Nanobody design against mitochondrial Rho GTPase 1-A-like

The target is mitochondrial Rho GTPase 1-A-like from Percomorphaceae, possibly a single domain of it: PQLTCVSFLLQLKLSCIKALTRIFKITDLDNDGILNDNELNFFQRTCFNTPLAPQALEDVKNVVRRNMADGVKDNGLTLKGFLFLHTLFIQRGRHETTWTVLRRFGYDDDLELTQEYLFPM
The binder is a nanobody, numbered sequentially along the chain, and its starting sequence is: QVQLQESGGGLVQAGGSLRLSCAASGYTVSNYETGWYRQAPGKEREFVAAIFFDGRTNYADSVKGRFTISRDNAKNTVYLQMNSLKPEDTAVYYCAAILGLNVLPAYWGQGTQVTVSS

Modelled complex:
């Protein structure tokens, strides 16, 4: 699974970028291209069953600001910022964080949407 | 809700050993990063060691070669084996976890006191 998403140089493969882009767009409930604080906290609760504390949310945005131009806009994460975070997680040995997100949004180990996700009973 | 409970601290003579335990609930230690931090009186909390989902480890320079982080996935518990202890290792030791979108440790135990006498 990690090789499906991640290159040898610990960068996101295109298939993983496409999957995470879909997830970003689903999470962006108001379609403004920005994940605001409420959307990010809802994302955290949905994927990890735990809240994202206000200071932790600010820490996320600060890390993104310092390392990715255009990663934070209007006090929220852009797509570039969101993808940077997943790249950072992988480079820091947190691959399962990204795979938890992918599986929560219906992707199998080959980055294909499962039949149960596409056709829920 | 993530909960972390440290144990195993105590008083030990310099050169001695201790093993700390961190029992975790609310997350699976084999899926995320768990680490040890310490805070000596009058000093800021500092990183000691971390273990990642794939079993890779990272250590502060001051403890490399003396401390070993490990885990028991069946017990959902992370350990810190501390050997060749020195008086400067005296501190409250905290277990902490990083998961989800968090970029810094966000879930902390109550801490366990380690005191190394000369």
């Amino acid at each position: 699974p990690q090789l499906t998403c991640v290159s040898f140089l610990l960068q996101l493969k295109l298939s993983c970028i496409k999957a995470l882009t879909r997830i970003f767009k689903i999470t962006d409930l108001d379609n403004d291209g920005i994940l605001n604080d409420n959307e990010l906290n809802f994302f955290q609760r949905t994927c990890f069953n735990t809240p994202l504390a206000p200071q932790a949310l600010e820490d996320v945005k600060n890390v993104v600001r310092r390392n990715m131009a255009d990663g934070v806009k209007d006090n929220g994460l852009t797509l570039k910022g969101f993808l940077f975070l997943h790249t950072l997680f992988i480079q820091r040995g947190r691959h399962e964080t990204t795979w938890t997100v992918l599986r929560r949004f219906g992707y199998d180990d080959d980055l294909e949407l499962t039949q149960e996700y596409l056709f829920p009973m | 809700q993530v909960q972390l409970q440290e144990s195993g601290g105590g008083l030990v003579q310099a050169g001695g050993s201790l093993r700390l335990s961190c029992a975790a609930s609310g997350y699976t230690v084999s899926n995320y990063e768990t680490g040890w931090y310490r805070q000596a009186p009058g000093k800021e909390r500092e990183f000691v060691a971390a273990i990642f989902f794939d079993g890779r480890t990272n250590y502060a320079d001051s403890v490399k070669g003396r401390f070993t982080i490990s885990r028991d996935n069946a017990k959902n518990t992370v350990y810190l084996q501390m050997n060749s202890l020195k008086p400067e290792d005296t501190a409250v030791y905290y277990c902490a976890a990083i998961l989800g979108l968090n970029v810094l440790p966000a879930y902390w135990g109550q801490g366990t006191q380690v005191t190394v006498s000369s």
Every structure and every effect on binding described here was computed by a structure prediction model that scores the interface; nothing was measured.

The first design carries Phe53Ser/Leu99Tyr, and its predicted binding is level with that of the starting nanobody, which stays the current lead. Phe53, in CDR2, lies against the target's Gly93, Arg94, His95 and Glu96, whereas Ser53 only grazes Glu96. Leu99, in CDR3, makes slight contact with Gln44 and Arg94; Tyr99 instead rests on Thr50. Elsewhere, the binder's Asn102 loses its hydrogen bond to Gln44. A plausible reading is that the small serine gives up surface that the larger tyrosine partly wins back, but the two replacements were not separated.

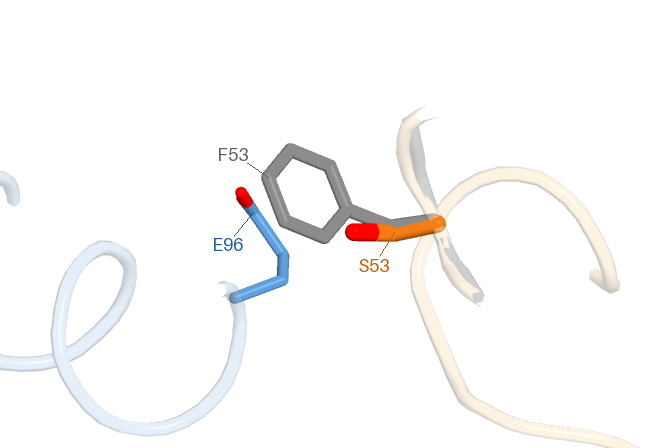
Close-up of Phe53Ser, with the old side chain in gray, the new one in orange and the target's Glu96 in blue; the old binder is laid onto the new pose. Here and below, any dashes link polar atoms that lie close in one sampled model; only those that persist from model to model count as bonds in the text.

The next design combines Phe53Tyr/Arg56Tyr/Ile98Pro/Asn102Gly, and it is a poorer predicted binder than the current lead, which is kept. Positions 53 and 56 sit in CDR2, 98 and 102 in CDR3. In the lead, Phe53 covers the target's stretch from Gly93 to Glu96, Arg56 lightly touches Gly93 and Ile98 lightly touches Arg94. Asn102 contributes most of the polar contact, with a hydrogen bond to Gln44 and another from its backbone to Arg94. None of the four new residues is placed with confidence, so their contacts cannot be read. Proline stiffens a chain and glycine loosens it, so the CDR3 loop may have lost its shape, though the model does not show which replacement matters.

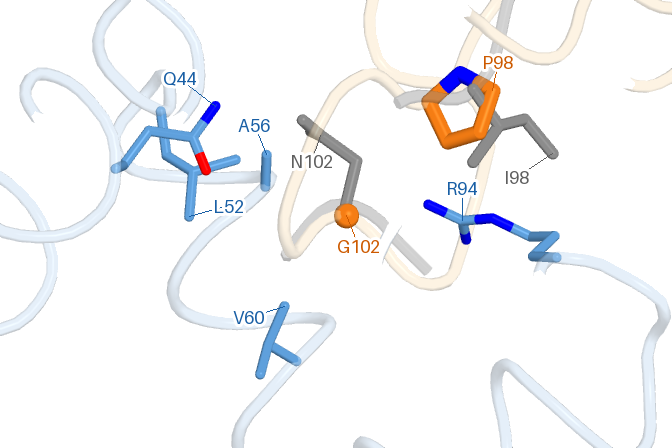
Close-up of Ile98Pro and Asn102Gly, with the target's Gln44, Leu52, Ala56, Val60 and Arg94.

With Ile98Thr/Gly100Ser, both in CDR3, the predicted effect is negative, and the current lead does not change. Ile98 has only a slight contact with the target's Arg94, while Gly100 gives Arg94 a hydrogen bond from its backbone. The model is unsure where either Thr98 or Ser100 goes, so there is no reliable contact to set against the old ones. Glycine can take up backbone shapes that other residues find difficult, which may be why serine does not suit position 100, but Ile98Thr could also be to blame.

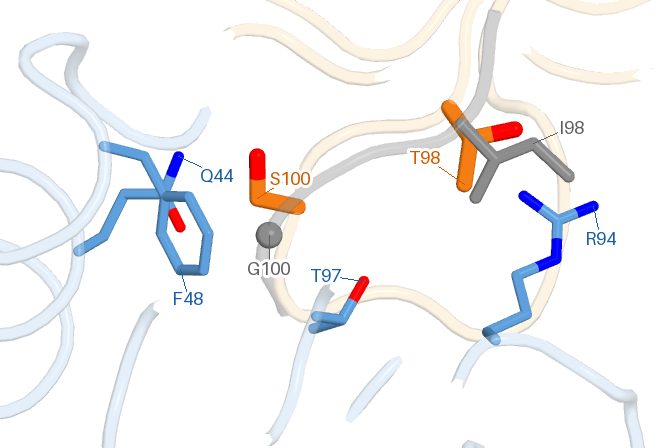
Close-up of Ile98Thr and Gly100Ser, with the target's Gln44, Phe48, Arg94 and Thr97.

A design with Tyr32Asn/Asn102Gln/Leu104Tyr/Tyr107Met scores about the same as the current lead and does not replace it. Tyr32, in CDR1, packs against the target's Phe48 and hydrogen-bonds to Thr100; Asn32 holds no lasting contact. In CDR3, Tyr107 hydrogen-bonds to Thr50 and to the backbone of Pro51, and Met107 does neither. Gln102 trades the bond to Gln44 for packing on Ala56 and keeps the backbone bond to Arg94. Tyr104 stays on Asp59, as Leu104 did, and adds Val63. Phe53 also loses its contact with His95. The new packing in CDR3 perhaps makes up for the lost tyrosine contacts, though the individual contributions remain unknown.

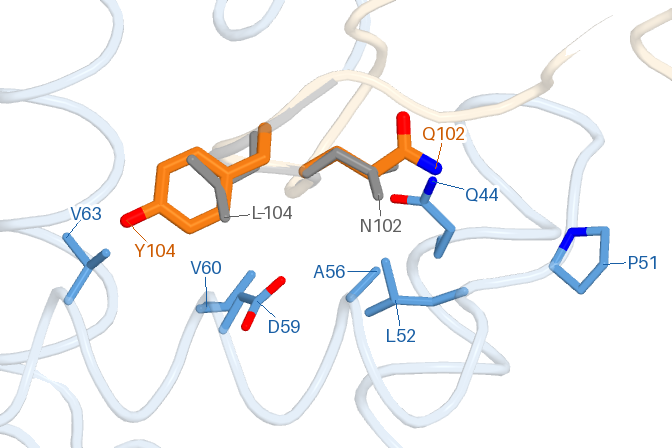
Close-up of Asn102Gln and Leu104Tyr, with the target's Gln44, Pro51, Leu52, Ala56, Asp59, Val60 and Val63.

Phe53Leu/Asp54Glu, two neighbours in CDR2, gives a better predicted binder, and this design becomes the current lead. The whole binder shifts on the target. Phe53 had covered Gly93 to Glu96; Leu53 now packs on Phe48. Asp54 had no steady contact, and Glu54 comes lightly against Arg103. In the new pose, the binder's Glu33 forms a salt bridge with Arg94 and a hydrogen bond to Thr97, and the framework residue Phe47 packs on Gly93. The price is Asn31's contact with Glu96 and both of Tyr32's contacts, with Phe48 and Thr100. The charge pairing between Glu33 and Arg94 probably accounts for part of the gain, but which replacement brings about the shift is not known.

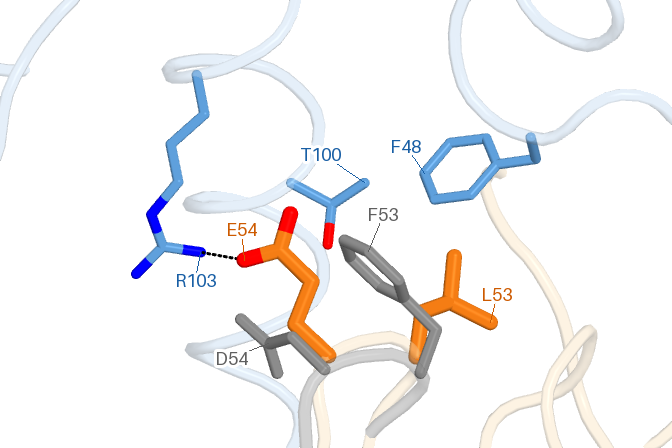
Close-up of Phe53Leu and Asp54Glu, with the target's Phe48, Thr100 and Arg103; the old binder is laid onto the new pose.

Gly100Gln/Leu101Ile, side by side in CDR3, scores far below the current lead, which stands. Gly100 offers its backbone to Arg94. Leu101 is buried among the target's Phe43, Leu52, Leu85 and Phe89, and its backbone hydrogen-bonds to Gln44. Neither Gln100 nor Ile101 has a trustworthy position in the model. Glutamine puts a long side chain where there was none, which may push the loop away from the surface; the part played by isoleucine cannot be told apart.

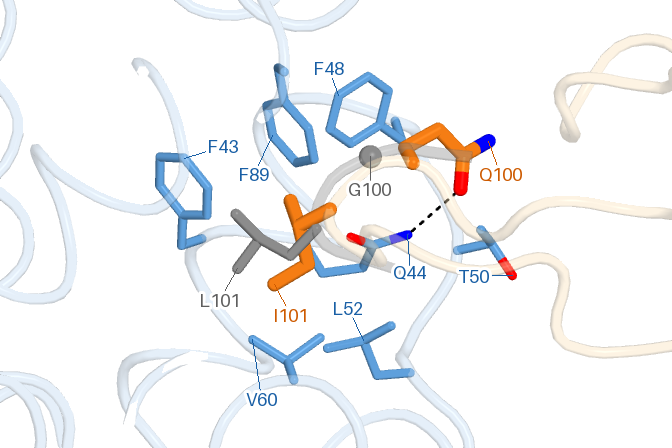
Close-up of Gly100Gln and Leu101Ile, with the target's Phe43, Gln44, Phe48, Thr50, Leu52, Val60 and Phe89.

Leu99Ala, a single replacement in CDR3, has a positive predicted effect, and the design is taken forward as the current lead. Leu99 packs on the target's Phe48 and Thr50 and hydrogen-bonds to Gln44 through its backbone. Ala99 keeps the backbone bond and drops the packing. Its neighbours move in: Tyr32 now packs on Thr50, Leu101 on Phe48, and Glu33 on Arg94. Some contacts go, namely Glu33's hydrogen bond to Thr97, Phe47's packing on Gly93 and Ile98's on Arg94. The likely reason is that the smaller side chain leaves room for the residues around it to settle closer.

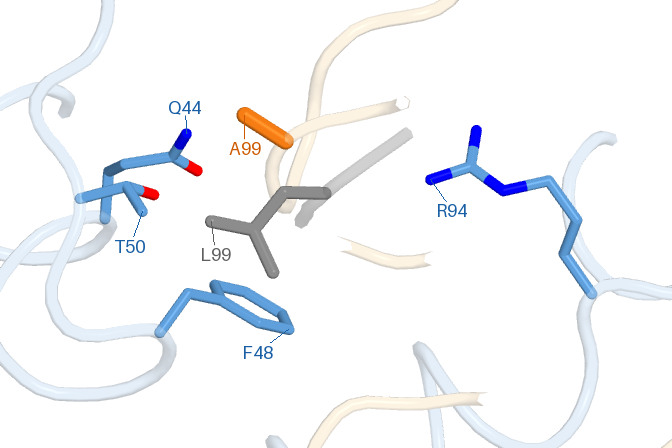
Close-up of Leu99Ala, with the target's Gln44, Phe48, Thr50 and Arg94.

In Glu33Gln/Asn58Ser, one replacement is in CDR1 and the other in CDR2, and the design is a much poorer predicted binder; the current lead is retained. Glu33 holds the target's Arg94 in a salt bridge, while Gln33 only brushes Arg94 and Thr97. Asn58 uses its side chain to hydrogen-bond to the backbone of Gly93 and also packs on His95; Ser58 scarcely reaches Gly93. A new hydrogen bond from Asn102 to Gln44 does not make up the difference. Glutamine has no charge to pair with arginine, which fits the drop, although the loss at position 58 may count too.

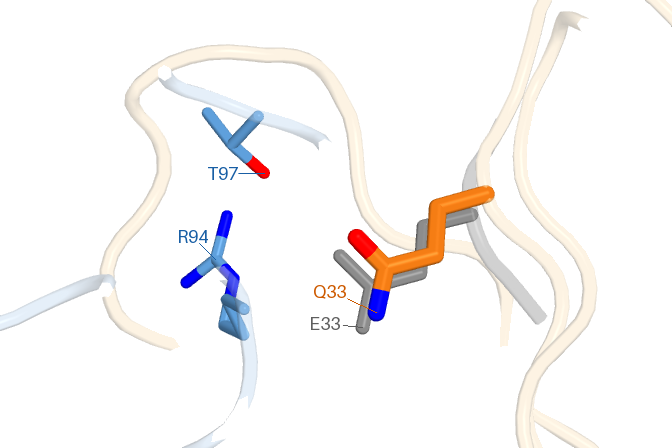
Close-up of Glu33Gln, with the target's Arg94 and Thr97.

Gly100Lys, made alone in CDR3, scores far below the current lead, so the lead remains in place. Gly100 again supplies a backbone hydrogen bond to the target's Arg94, and Lys100 has no confident placement. Since nothing else was altered, the loss belongs to this replacement. It is probably a matter of space, with a long side chain forced into a spot that glycine fills with almost nothing.

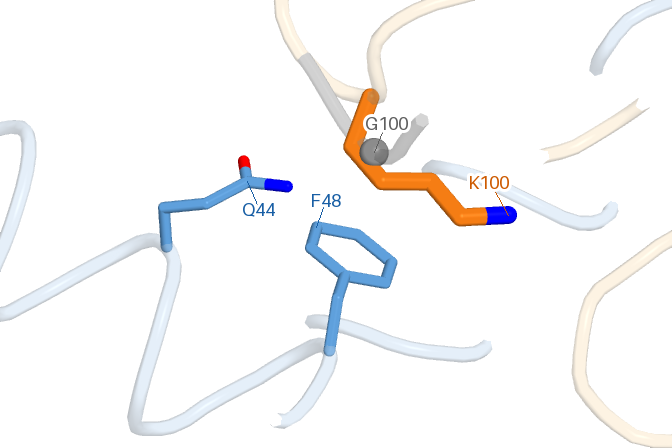
Close-up of Gly100Lys, with the target's Gln44 and Phe48.

Tyr32Lys/Glu54Lys places a lysine in CDR1 and another in CDR2, and the predicted effect is negative; the current lead carries on. Tyr32 packs on the target's Thr50, and Lys32 finds no steady partner. Glu54 forms a salt bridge with Arg104, whereas Lys54 lies against Glu96. Around them, Phe52 moves from Glu96 to Gly93, Leu53 leaves Phe48 and Arg56 leaves Glu96, while Ile98 gains Arg94 and Asn102 gains a hydrogen bond to Gln44. Lysine cannot pair with Arg104 because both are positive, a likely source of trouble, though Tyr32Lys may share in it.

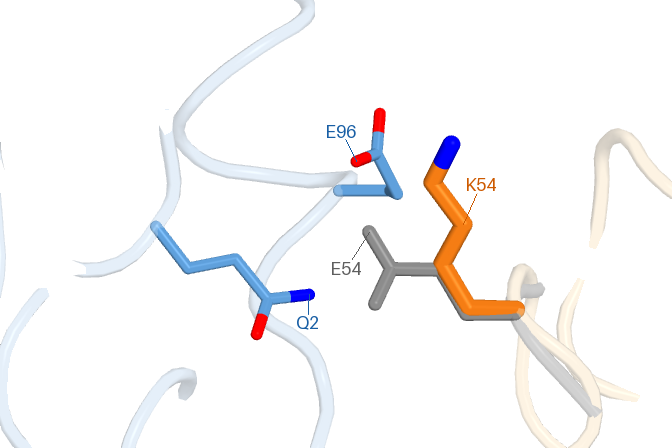
Close-up of Glu54Lys, with the target's Gln2 and Glu96; the old binder is laid onto the new pose.

Phe52Tyr/Leu53Phe, adjacent in CDR2, is a far poorer predicted binder than the current lead, which is unchanged. Tyr52 looks good on paper: it keeps Phe52's packing on the target's Arg94 and Glu96 and adds a hydrogen bond to the backbone of Gly93. Phe53, however, only skims Phe48 and Thr100, where Leu53 packs firmly on Phe48. Asn102 gains a hydrogen bond to Gln44, but Tyr32 comes off Thr50, Glu33 no longer packs on Arg94 and Leu101 leaves Phe48. The bulkier ring at 53 may fit this pose less well than leucine, but the contacts do not fully explain so large a drop.

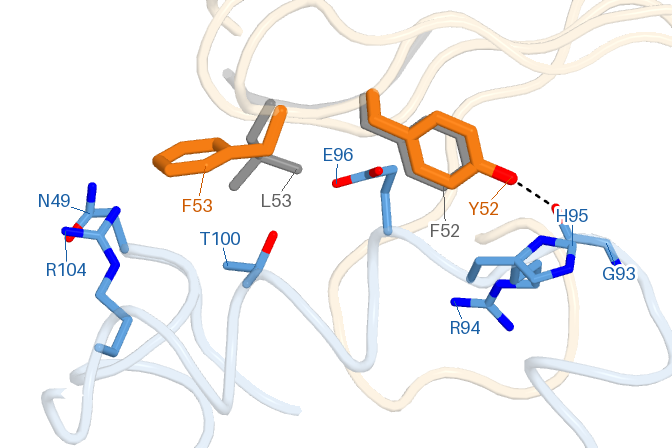
Close-up of Phe52Tyr and Leu53Phe, with the target's Asn49, Gly93, Arg94, His95, Glu96, Thr100 and Arg104.

Asn102Gln/Val103Ile/Leu104Glu/Pro105Tyr rewrites four consecutive CDR3 residues, and it scores above the current lead and takes its place. Gln102 keeps the backbone bond to the target's Arg94 and adds packing on Leu52. Val103 touches Asp59, Val60 and Val63; Ile103 reaches Val63, Leu85, Leu88, Phe89 and Arg92, and its backbone still bonds to Arg92. Leu104 barely meets Asp59, while Glu104 forms a salt bridge with Arg92. Position 105 has no steady contact before or after. Glu33 regains Thr97 and Ile98 regains Arg94, at the cost of Tyr32's contact with Thr50, Glu33's packing on Arg94 and Ala99's backbone bond to Gln44. Glutamate's opposite charge to Arg92 is a plausible contributor, but the four replacements were never tried apart.

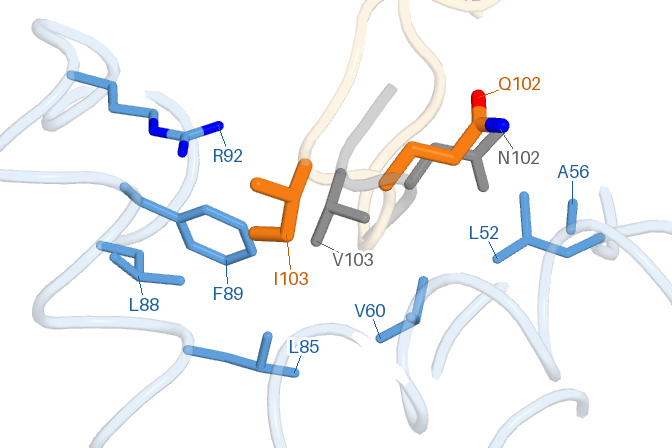
Close-up of Asn102Gln and Val103Ile, with the target's Leu52, Ala56, Val60, Leu85, Leu88, Phe89 and Arg92.

Asn58Ser/Leu101Val pairs a CDR2 position with one in CDR3, and the result is a poorer predicted binder; the current lead holds. Asn58 hydrogen-bonds to the backbone of the target's Gly93, and Ser58 has no steady contact at all. Val101 keeps Leu101's packing on Phe43 and its backbone bond to Gln44, and even adds Phe89. The contacts therefore point to position 58, where serine is probably too short to reach Gly93, but a cost from valine is not excluded.

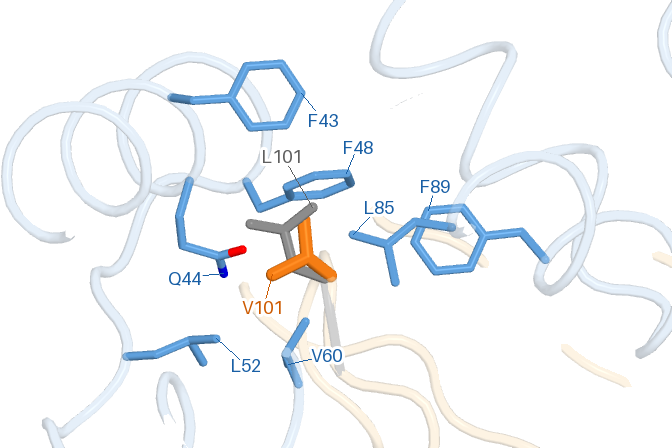
Close-up of Leu101Val, with the target's Phe43, Gln44, Phe48, Leu52, Val60, Leu85 and Phe89.

Asn31Tyr, a lone replacement in CDR1, leaves the predicted binding essentially unchanged, and the current lead is kept. Asn31 hydrogen-bonds to the target's Asn49 and packs on Thr50. Tyr31 packs on both residues but makes no hydrogen bond, and Ile103 loses its contact with Arg92. The broad ring's extra packing may roughly balance the polar contact that is lost.

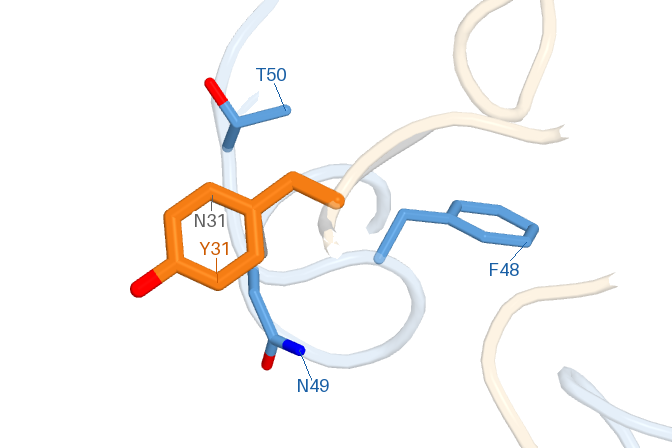
Close-up of Asn31Tyr, with the target's Phe48, Asn49 and Thr50.

Leu101Tyr/Gln102Met, neighbours in CDR3, scores below the current lead and is not adopted. Tyr101 gathers far more contact than Leu101, which packs on Phe43 alone: it touches a wide set of target residues, including Phe43, Phe48, Leu85, Phe89 and the target's own Val101, and hydrogen-bonds to His86. The backbone bond to Gln44 survives. Met102 keeps the backbone bond to Arg94 but loses Leu52. Farther off, Glu54 gives up its salt bridge with Arg104 and ends up near Glu96, while Glu33 leaves Thr97 and Phe52 leaves Arg94. Two negative charges brought close together may be part of the cost; added contact at one position does not guarantee a better prediction.

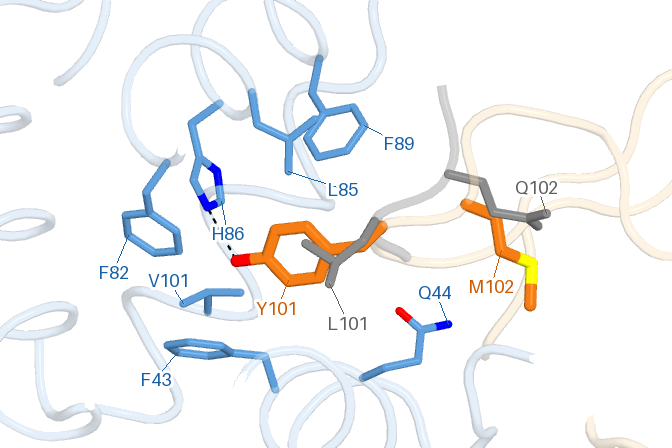
Close-up of Leu101Tyr and Gln102Met, with the target's Phe43, Gln44, Phe82, Leu85, His86, Phe89 and Val101.

Asn31Arg/Ile103Phe joins a CDR1 replacement to one in CDR3, and its predicted effect is strongly negative, so the current lead stays. Arg31 merely grazes the target's Phe48, Asn49 and Thr50, without Asn31's hydrogen bond to Asn49. Phe103 touches the same five residues as Ile103 but loses the backbone bond to Arg92. Leu101 and Gln102 pick up some packing, while Glu33 loses Thr97 and Glu54 its salt bridge with Arg104. The larger ring perhaps sits less easily in the greasy site, yet the arginine may be equally at fault.

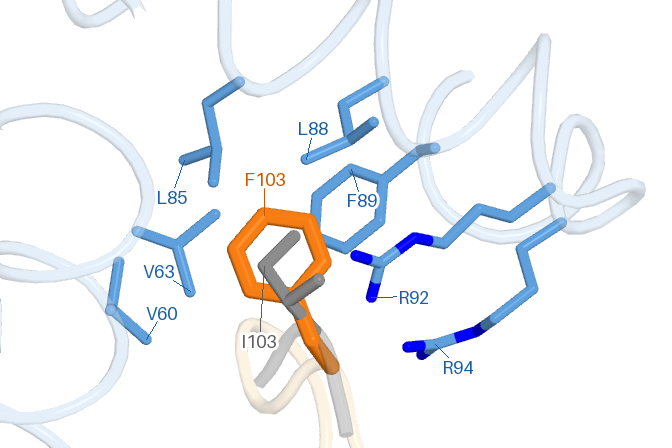
Close-up of Ile103Phe, with the target's Val60, Val63, Leu85, Leu88, Phe89, Arg92 and Arg94.

The best design overall is therefore the one that brought in Gln102, Ile103, Glu104 and Tyr105, on top of Leu53, Glu54 and Ala99. It is a far better predicted binder than the starting nanobody, and its modelled interface is confident. Its sequence is: QVQLQESGGGLVQAGGSLRLSCAASGYTVSNYETGWYRQAPGKEREFVAAIFLEGRTNYADSVKGRFTISRDNAKNTVYLQMNSLKPEDTAVYYCAAIAGLQIEYAYWGQGTQVTVSS

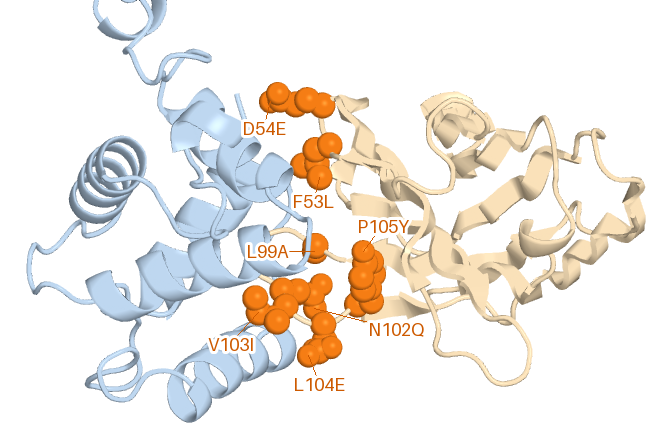
The whole complex of the final design, with the target in pale blue, the binder in pale orange and the side chains that differ from the start as orange spheres.

What this target wants, as far as the predictions go, is negative charge for its arginines and a compact, greasy CDR3 for its hydrophobic groove. Glu33, Glu54 and Glu104 pair with Arg94, Arg104 and Arg92; the designs that lose the charge at 33 or reverse it at 54 score lower, though each carries a second replacement. Position 100 favors glycine most clearly: serine, glutamine and lysine all score lower, and lysine does so alone. Alanine is favored over leucine at 99, also on its own evidence. Leucine looks best at 101, since isoleucine, valine and tyrosine all come with poorer predictions, but always in company. Isoleucine serves well at 103, where phenylalanine accompanies a large loss. Gln102 belongs to the best design, though its own share is unproven. In CDR2, the predictions favor Leu53 against Phe48 and Asn58 for its bond to Gly93; serine at 58 appears only in designs that score lower. Position 31 accepts asparagine or tyrosine equally. The things to avoid are side chains at 100, positive charge facing the arginines, and bulk added to CDR3 for the sake of more contact.